# Mutating an antibody against a Streptomyces helix-turn-helix protein

The starting design is an antibody Fv that sits across several helices and loops of its target, a helix-turn-helix domain-containing protein from Streptomyces. Every structure and binding outcome here comes from computation, not measurement.

Target: MSTRTYRLEDPGLLRRLMQRTGDGRAVSIRGLAEATGVHHSTIGHLLTGQQETASEDLAQAIADRVGVDLAILWIQDGRTARSLRRLVMTA

Starting design: VH: EVQLVESGGGLVQPGRSLRLSCTTSGFKFKYVSMSWFRQAPGKGLEWVGFIKDQLDNYTAEYAAFVKGRFTISRDDSRSIAYLQMTSLKPEDTAVYYCSRHIELEPYYEYWGQGTLVTVSS VL: DILMTQTPLSLSVTPGQPASISCKSSQSLLDSDGYSRLYWYLQKPGQSPQLLIYEASNRYSGVPERFSGSGSGTDFTLKIRRVEAEDVGVYYCMQSLQTPVTFGQGTKVEIK

The two are predicted to dock like this:
Amino acid sequence: MSTRTYRLEDPGLLRRLMQRTGDGRAVSIRGLAEATGVHHSTIGHLLTGQQETASEDLAQAIADRVGVDLAILWIQDGRTARSLRRLVMTA
Amino acid sequence: EVQLVESGGGLVQPGRSLRLSCTTSGFKFKYVSMSWFRQAPGKGLEWVGFIKDQLDNYTAEYAAFVKGRFTISRDDSRSIAYLQMTSLKPEDTAVYYCSRHIELEPYYEYWGQGTLVTVSS
Amino acid sequence: DILMTQTPLSLSVTPGQPASISCKSSQSLLDSDGYSRLYWYLQKPGQSPQLLIYEASNRYSGVPERFSGSGSGTDFTLKIRRVEAEDVGVYYCMQSLQTPVTFGQGTKVEIK
């Protein structure tokens, strides 16, 4: 139901966290895809940078599965217009 | 769109050297490992080797037949992988392909068109 | 090294009939996540290899539903429910559980 999107700034960090999650256990590409409810290729495309963004739900599910806060992996994308509008209203 | 383009093939005499290039686009090259494969005329596919990405310190591995003669390298700033071949033999005659993979699970969904290397007198 | 053995090495099929290709590995391809690191490729005449099946049983994007893969561990099968003229070429199984990455010898599929 979320319309927000998030940008994965460092695919290398995601791979590193998949190799050693917060509890020290690895998660495979298939394992992460199953845990987050997406196709195997979606995780692969994030890791290669073919896909740079994800929905809020997916970004949060990935962060949860690898054991980090959302903000460790993700920067909110697509909110520049709202931020600019808020600035104009405060001036 | 992912693209991989091999180049640098040609006719060379035995004992000579040749460098192949794999020019890539459509993904973040520095986050993937790069593999070379070959296929002799009328024969099956054979893995030549790969070079890993920066997270794995650019380590490389090679098939046994290559040891000492070929070197795989990469230029992350230009998104190009290389296969330097030396001491070429007639049995190295093949179409050479590059492909990429993620080290977590090596498999090869994108292949270039290949570049033909012919080693003959 | 993991030896990959395909059978048959050649297959001549009447259009519309099923085809089945076996691939056996010399040791288990099962990884720690419970999935086998086994992949099927098709190389059509004059073309580069294309991925058909990943992790033994999953069709890659855009691959027709007539292709299916099955098996686990050491014994794997690729099936084509109804062979079409565009399916001609050489089929390879590949393992990437460990280096060196190895392929089966290939199975040439022809229309008769």
């Amino acid at each position: 139901m979320s319309t927000r999107t998030y940008r994965l700034e460092d695919p290398g960090l995601l791979r590193r966290l998949m190799q050693r999650t917060g509890d020290g256990r690895a998660v495979s590409i298939r394992g992460l895809a199953e845990a987050t409810g997406v196709h195997h290729s979606t995780i692969g495309h994030l890791l290669t940078g073919q896909q740079e963004t994800a929905s809020e739900d997916l970004a949060q599910a990935i962060a949860d599965r690898v054991g980090v806060d959302l903000a460790i992996l993700w920067i909110q994308d697509g909110r520049t217009a709202r931020s600019l509008r808020r600035l104009v209203m405060t001036a | 769109e992912v693209q991989l383009v091999e180049s640098g093939g040609g006719l060379v005499q035995p004992g000579r050297s040749l460098r192949l290039s794999c020019t890539t686009s459509g993904f973040k090259f520095k986050y993937v490992s790069m593999s070379w494969f070959r296929q002799a005329p009328g024969k099956g596919l054979e893995w030549v080797g790969f070079i890993k990405d920066q997270l794995d310190n650019y380590t490389a591995e090679y098939a046994a037949f290559v040891k000492g003669r070929f070197t795989i390298s990469r230029d992350d700033s230009r998104s190009i992988a290389y296969l330097q071949m030396t001491s070429l033999k007639p049995e190295d005659t093949a179409v050479y392909y590059c492909s990429r993979h993620i080290e977590l699970e090596p498999y090869y969904e994108y292949w270039g068109q290949g570049t033909l290397v012919t080693v003959s007198s | 090294d993991i030896l990959m053995t395909q059978t048959p090495l050649s297959l001549s099929v009447t259009p519309g009939q099923p085809a089945s290709i076996s691939c056996k590995s010399s040791q288990s391809l099962l990884d720690s996540d419970g999935y086998s690191r086994l992949y099927w490729y098709l190389q059509k005449p004059g073309q580069s290899p294309q991925l058909l099946i990943y992790e033994a049983s999953n069709r890659y994007s855009g691959v027709p539903e007539r292709f299916s893969g099955s098996g686990s561990g050491t014994d794997f099968t690729l099936k084509i429910r109804r062979v079409e003229a565009e399916d001609v070429g050489v089929y390879y199984c590949m393992q990437s559980l460990q280096t060196p990455v190895t392929f089966g010898q290939g199975t040439k599929v022809e229309i008769k």

Binder residues carry H: (heavy chain) or L: (light chain), and target residues have no prefix. Numbering runs sequentially along each chain rather than following an antibody scheme.

CDR-H1 lies against Pro11, Gly12 and the stretch from Thr48 to Glu52, while CDR-H2 pairs aspartates with Arg15. CDR-H3 reaches from Arg15 across to His40 and Gln50, and the light chain gathers around Arg30. Each mutant is compared with the working design, the best so far.

## L:Y35N/E55N

Q: What do two asparagines do beside Arg30?

A: Computed binding goes down, and both are discarded. L:Tyr35 in CDR-L1 rests against Arg30 and hydrogen-bonds to Glu34, while L:Glu55 in CDR-L2 forms a salt bridge with Arg30. In the mutant, L:Asn35 hydrogen-bonds to Arg30 and L:Asn55 hardly reaches it. Short, neutral amides probably cannot replace the combined packing and charge pairing.

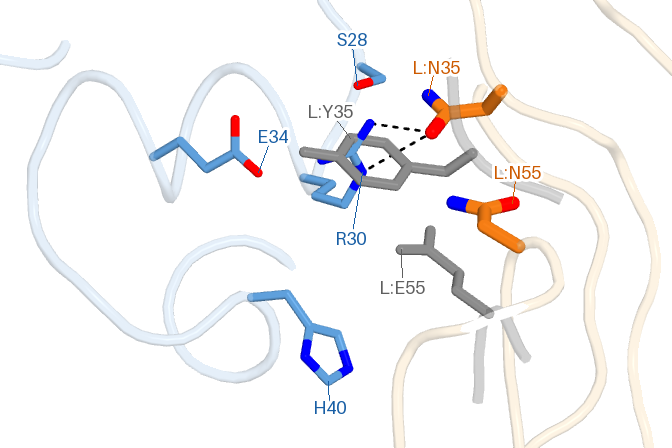
L:Y35N/E55N, with old side chains gray, new ones orange, and target residues Ser28, Arg30, Glu34 and His40 blue. Only one of the repeated predictions is pictured each time, with dashes for its possible hydrogen bonds; the text follows the consensus of the predictions, so the two can differ.

## H:Y31D

Q: How does aspartate compare with this CDR-H1 tyrosine?

A: It underperforms in silico, so tyrosine stays. The ring covers Pro11 and Gly12, whereas aspartate keeps only Pro11 and brings its negative charge near Asp10. That repulsion may contribute, as may the loss of the H:Lys28 salt bridge to Glu52, despite a new one between H:Lys30 and Asp10.

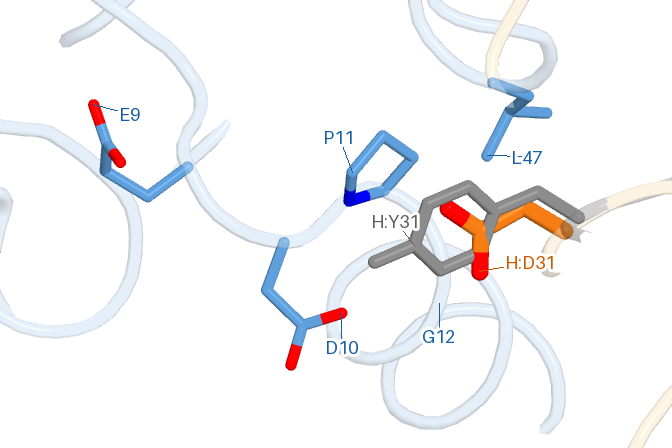
H:Y31D beside Asp10, Pro11 and Gly12.

## H:L55F

Q: What happens when this CDR-H2 leucine becomes phenylalanine?

A: Predicted affinity decreases, and the mutation is dropped. Leucine touches Gly12 and Arg15, but phenylalanine meets only Gly12. Although CDR-H1 gains contacts, CDR-H3 loses packing against Gln19, Gly44 and Thr48, so the cost may be spread across the interface.

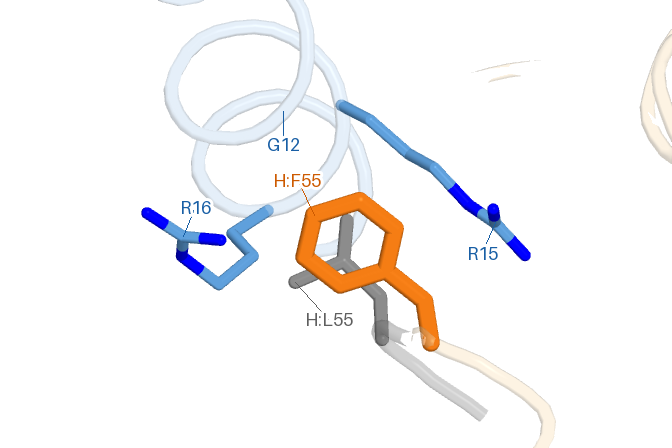
H:L55F near Gly12, Arg15 and Arg16.

## H:L55Y/Y110N

Q: What about tyrosine there, together with asparagine in CDR-H3?

A: The pair is predicted to be harmless, but offers no clear gain and is not kept. H:Tyr55 retains Gly12 and trades Arg15 for Arg16. H:Asn110 only grazes Gln50, to which H:Tyr110 hydrogen-bonds. The mutations could each be neutral or could offset one another.

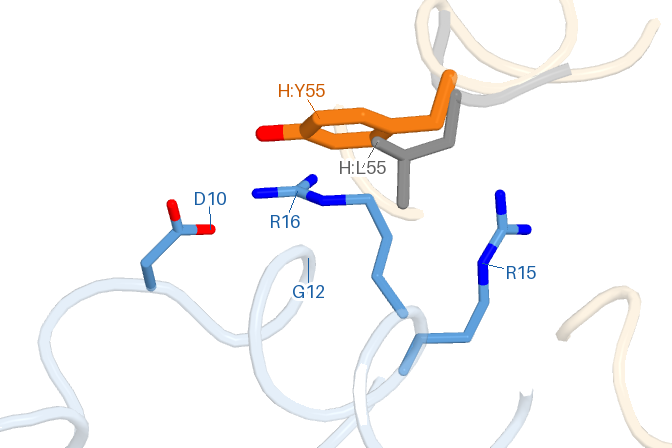
H:L55Y with Asp10, Gly12, Arg15 and Arg16.

## H:R100Y

Q: How does tyrosine fare in place of arginine at the base of CDR-H3?

A: Computed binding goes up, and this mutant becomes the working design. Arginine hydrogen-bonds to Thr48 and Gln50; tyrosine gives up those bonds but still lies against Thr48. Nearby, H:Glu109 gains packing and a hydrogen bond with His45, although H:Tyr107 loses its bond to His40. Removing the positive charge may free the glutamate to engage the target.

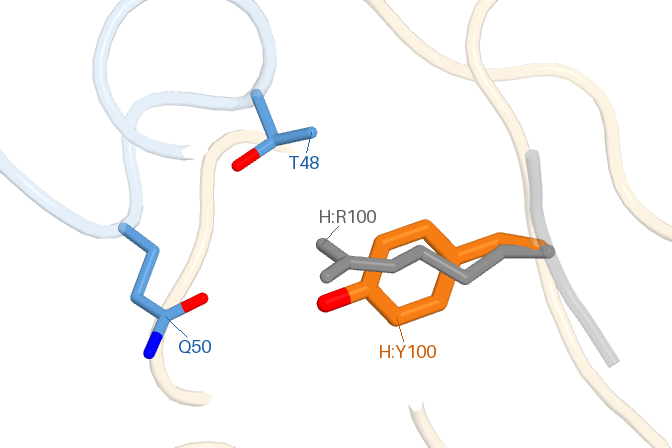
H:R100Y beside Thr48 and Gln50.

## H:F27L

Q: What follows from exchanging this CDR-H1 phenylalanine for leucine?

A: The exchange is predicted to diminish binding and is set aside. Phenylalanine presses against Gln50, while leucine merely brushes Thr48, Gly49 and Gln50. H:Tyr110 also loses its hold on Gln50, though H:Tyr100 gains a hydrogen bond there. The broad ring seems to support this loop better than a smaller, branched side chain.

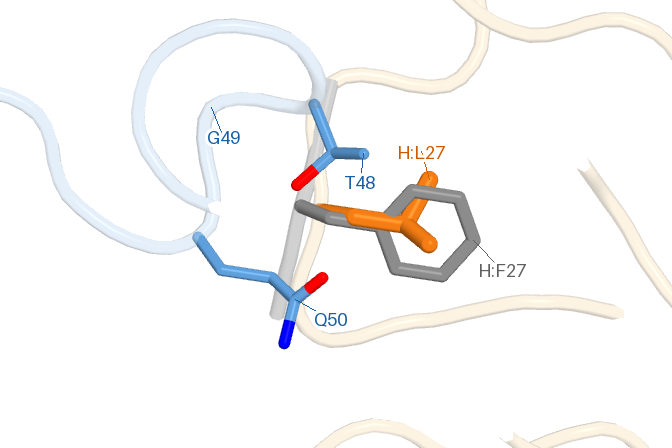
H:F27L alongside Thr48, Gly49 and Gln50.

## H:I102W/L:N58Q

Q: What do tryptophan in CDR-H3 and glutamine in CDR-L2 do together?

A: Predicted affinity decreases sharply, and neither is retained. In the working design, H:Ile102 nestles against Leu47 and Thr48, and L:Asn58 scarcely meets Arg30. The mutant cannot be placed reliably on the target, so its contacts are unknown. Crowding by tryptophan is plausible, but the two effects cannot be separated.

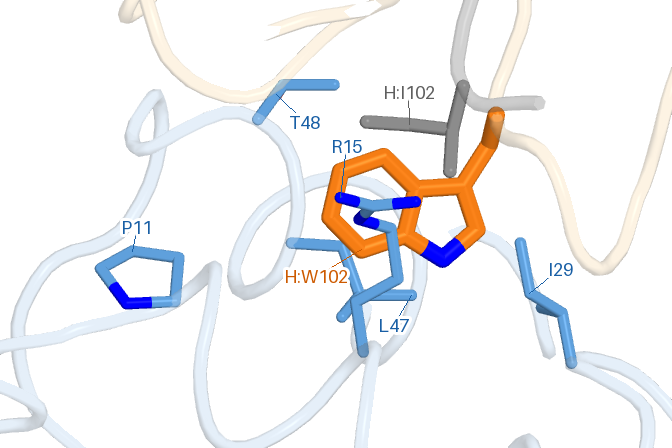
H:I102W with Arg15, Ile29, Leu47 and Thr48.

## H:E109D/L:Y60H

Q: What comes of aspartate in CDR-H3 plus histidine in CDR-L2?

A: This combination is predicted to be harmful and is left behind. H:Glu109 hydrogen-bonds to His45, and L:Tyr60 skims Ser41 and His45. Neither replacement keeps a consistent target contact. Aspartate, one carbon shorter, may fall short of His45, though the histidine could also contribute.

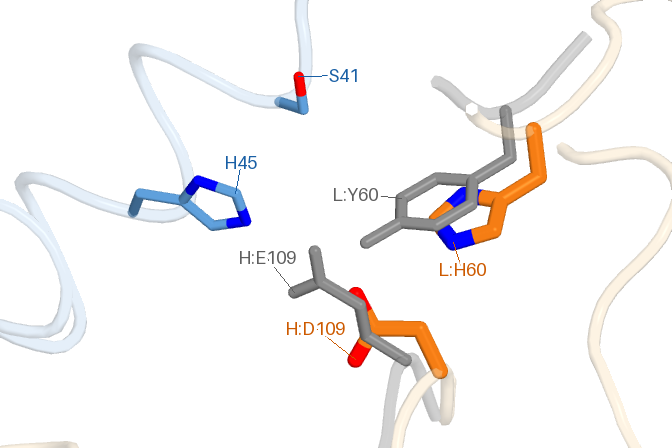
H:E109D/L:Y60H with Ser41 and His45.

## H:L55A

Q: What if the CDR-H2 leucine is trimmed to alanine?

A: Computed binding stays about level, and the working design keeps leucine. Alanine gives up the packing against Gly12 and Arg15, leaving only a glancing touch on the arginine. Elsewhere, L:Asn58 gains a hydrogen bond to Arg30. Leucine's packing appears dispensable, even though the phenylalanine mutant shows that some replacements carry a predicted cost.

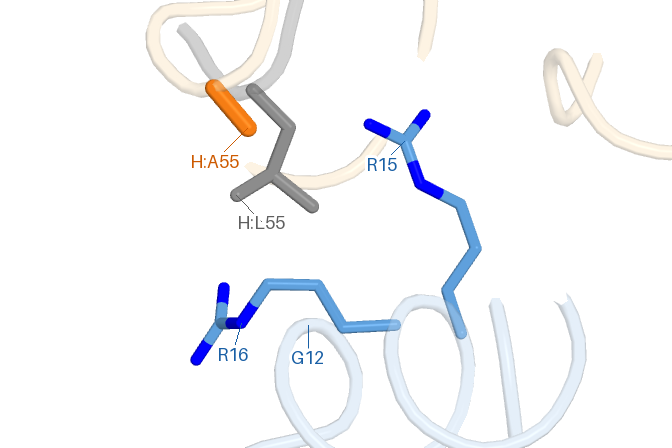
H:L55A near Gly12, Arg15 and Arg16.

## H:V32Q/D56N

Q: How does the design respond to amides in CDR-H1 and CDR-H2?

A: It underperforms badly in silico, so both mutations are dropped. H:Val32 ordinarily sits against Thr48, and H:Asp56 forms a salt bridge with Arg15. No dependable bound arrangement emerges for the mutant. A longer polar side chain beside Thr48, the missing charge, or both could be responsible.

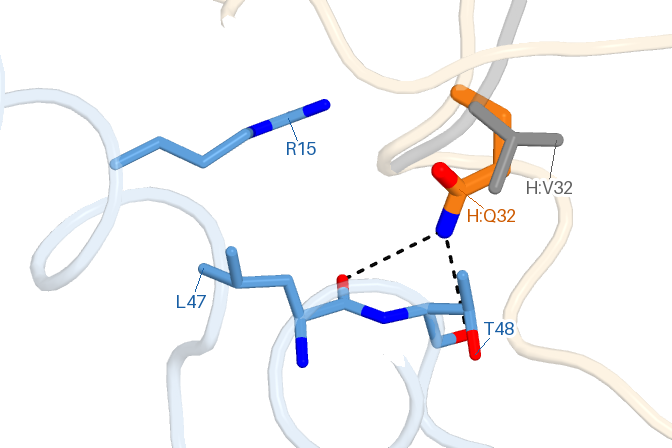
H:V32Q with Arg15, Leu47 and Thr48.

## H:D53T

Q: What is the effect of threonine at the other CDR-H2 aspartate?

A: Predicted affinity decreases, and aspartate remains. Its salt bridge with Arg15 gives way to a faint contact, and some packing at His45 and Arg30 disappears too. This single mutation suggests that a negative charge facing Arg15 matters.

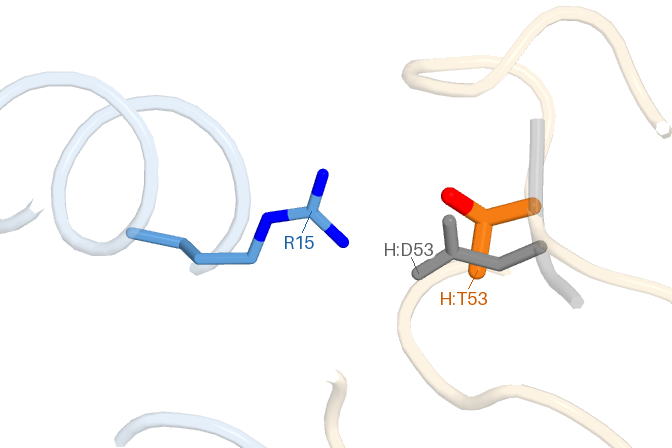
H:D53T beside Arg15.

## H:F27R

Q: How does arginine compare with the CDR-H1 phenylalanine?

A: Computed binding goes down steeply, so phenylalanine is kept. Where the ring leans on Gln50, arginine makes only marginal contact with Thr48 and Gln50. The binder shifts, picking up contacts elsewhere but losing the H:Val2 contact with Gln50 and the backbone hydrogen bond between H:Lys28 and Thr48. Together with the leucine mutant, this suggests that the ring helps seat CDR-H1.

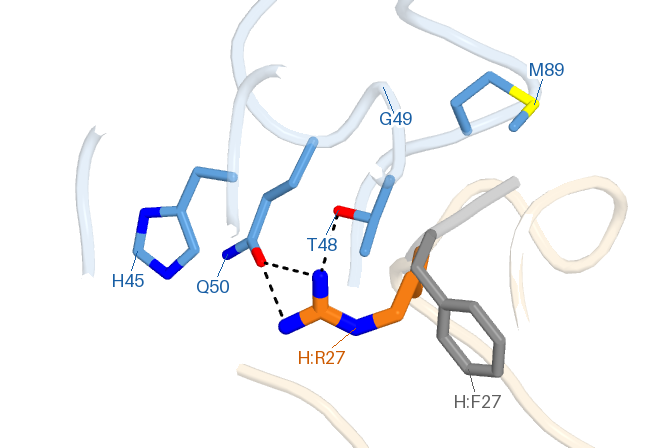
H:F27R with His45, Thr48, Gly49 and Gln50.

## L:N58W/S61I

Q: What happens with tryptophan and isoleucine in CDR-L2?

A: The pair is predicted to boost binding and joins H:R100Y in the working design. L:Asn58 and L:Ser61 hardly reach Arg30 and His39, respectively. L:Trp58 spreads over Arg30, Glu34, His39 and His40 and hydrogen-bonds to His39, while L:Ile61 settles against Ser41. The larger side chains probably cover underused surface, though neither can be credited alone.

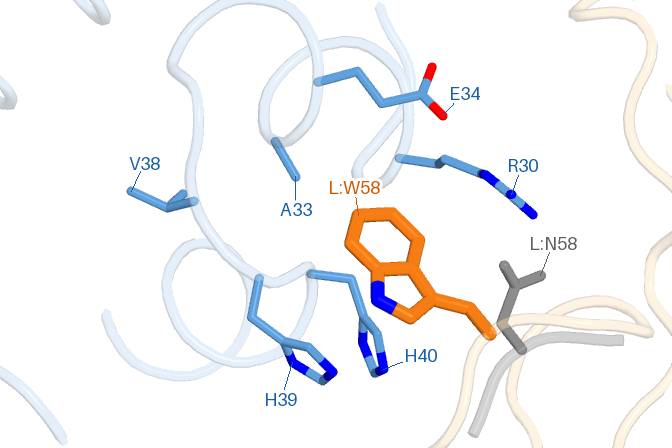
L:N58W with Arg30, Glu34, His39 and His40.

## H:Y107H

Q: What does histidine do in place of this CDR-H3 tyrosine?

A: The mutant underperforms in silico and is not carried forward. Tyrosine rests on His40, whereas histidine finds no lasting target contact. Its smaller, more polar ring may lack the necessary reach.

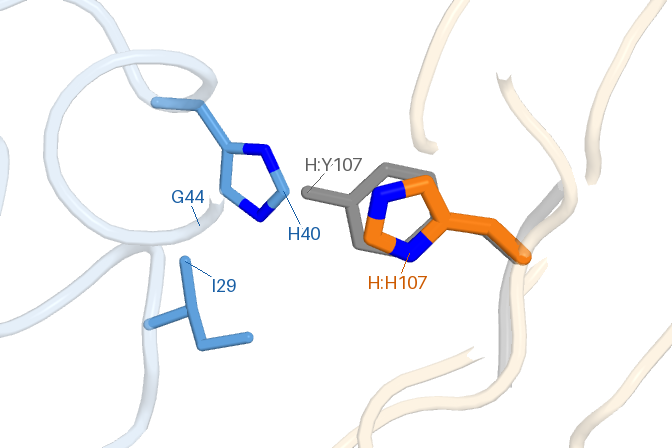
H:Y107H with Ile29, His40 and Gly44.

## H:E105I/L:Y35W

Q: How do isoleucine in CDR-H3 and tryptophan in CDR-L1 fare?

A: They are predicted to diminish binding greatly, and the working design stands. H:Glu105 only grazes Ile29, while isoleucine packs against Ile29 and Gly44. L:Trp35 keeps tyrosine's contact with Arg30 but loses its hydrogen bond to Glu34. Meanwhile, H:Ile102 loses Gly44 and Thr48, and H:Tyr107 loses His40. The new packing may displace more useful contacts, but either mutation could account for the drop.

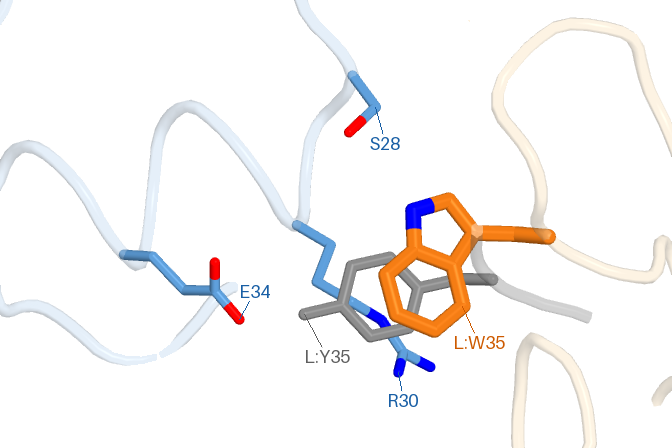
L:Y35W beside Ser28, Arg30 and Glu34.

## The final design: H:R100Y with L:N58W/S61I

The best design overall carries these three mutations. It outperforms the starting design in silico, and its interface is modelled with confidence.

Final design: VH: EVQLVESGGGLVQPGRSLRLSCTTSGFKFKYVSMSWFRQAPGKGLEWVGFIKDQLDNYTAEYAAFVKGRFTISRDDSRSIAYLQMTSLKPEDTAVYYCSYHIELEPYYEYWGQGTLVTVSS VL: DILMTQTPLSLSVTPGQPASISCKSSQSLLDSDGYSRLYWYLQKPGQSPQLLIYEASWRYIGVPERFSGSGSGTDFTLKIRRVEAEDVGVYYCMQSLQTPVTFGQGTKVEIK

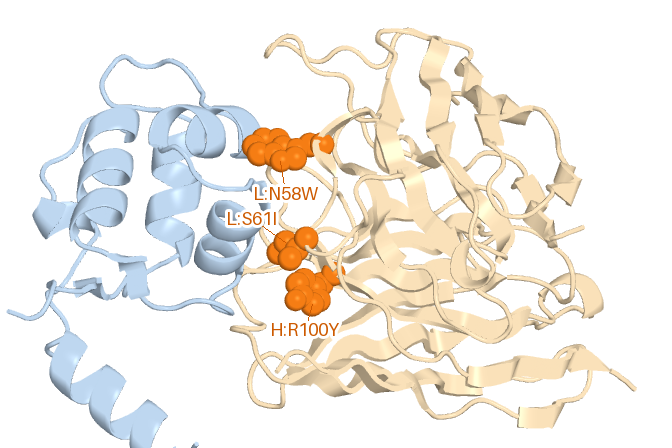
The whole final complex, with the target pale blue, the binder pale orange, and the H:R100Y and L:N58W/S61I side chains as orange spheres.

## What this target wants from a binder

Around Thr48 and Gln50, the predictions favor aromatic rings at H:Phe27 and H:Tyr100, alongside the H:Lys28 backbone hydrogen bond. Compact hydrophobic H:Val32 and H:Ile102 also appear suitable, although they are varied only in double mutants.

At the target's arginines, the predictions favor acidic partners: H:Asp53 for Arg15 and, less certainly, H:Asp56 for Arg15 and L:Glu55 for Arg30. From Arg30 to His45, they favor broad packing and hydrogen bonding, supplied by L:Tyr35, H:Tyr107, the L:Trp58 and L:Ile61 pair, and the long side chain of H:Glu109.

H:Leu55 is more forgiving, accepting alanine though not phenylalanine. Elsewhere, the predictions argue against placing negative charge beside Asp10, replacing the H:Phe27 ring with leucine or arginine, shortening side chains that already reach a partner, and adding bulk where it may disturb CDR-H3 packing.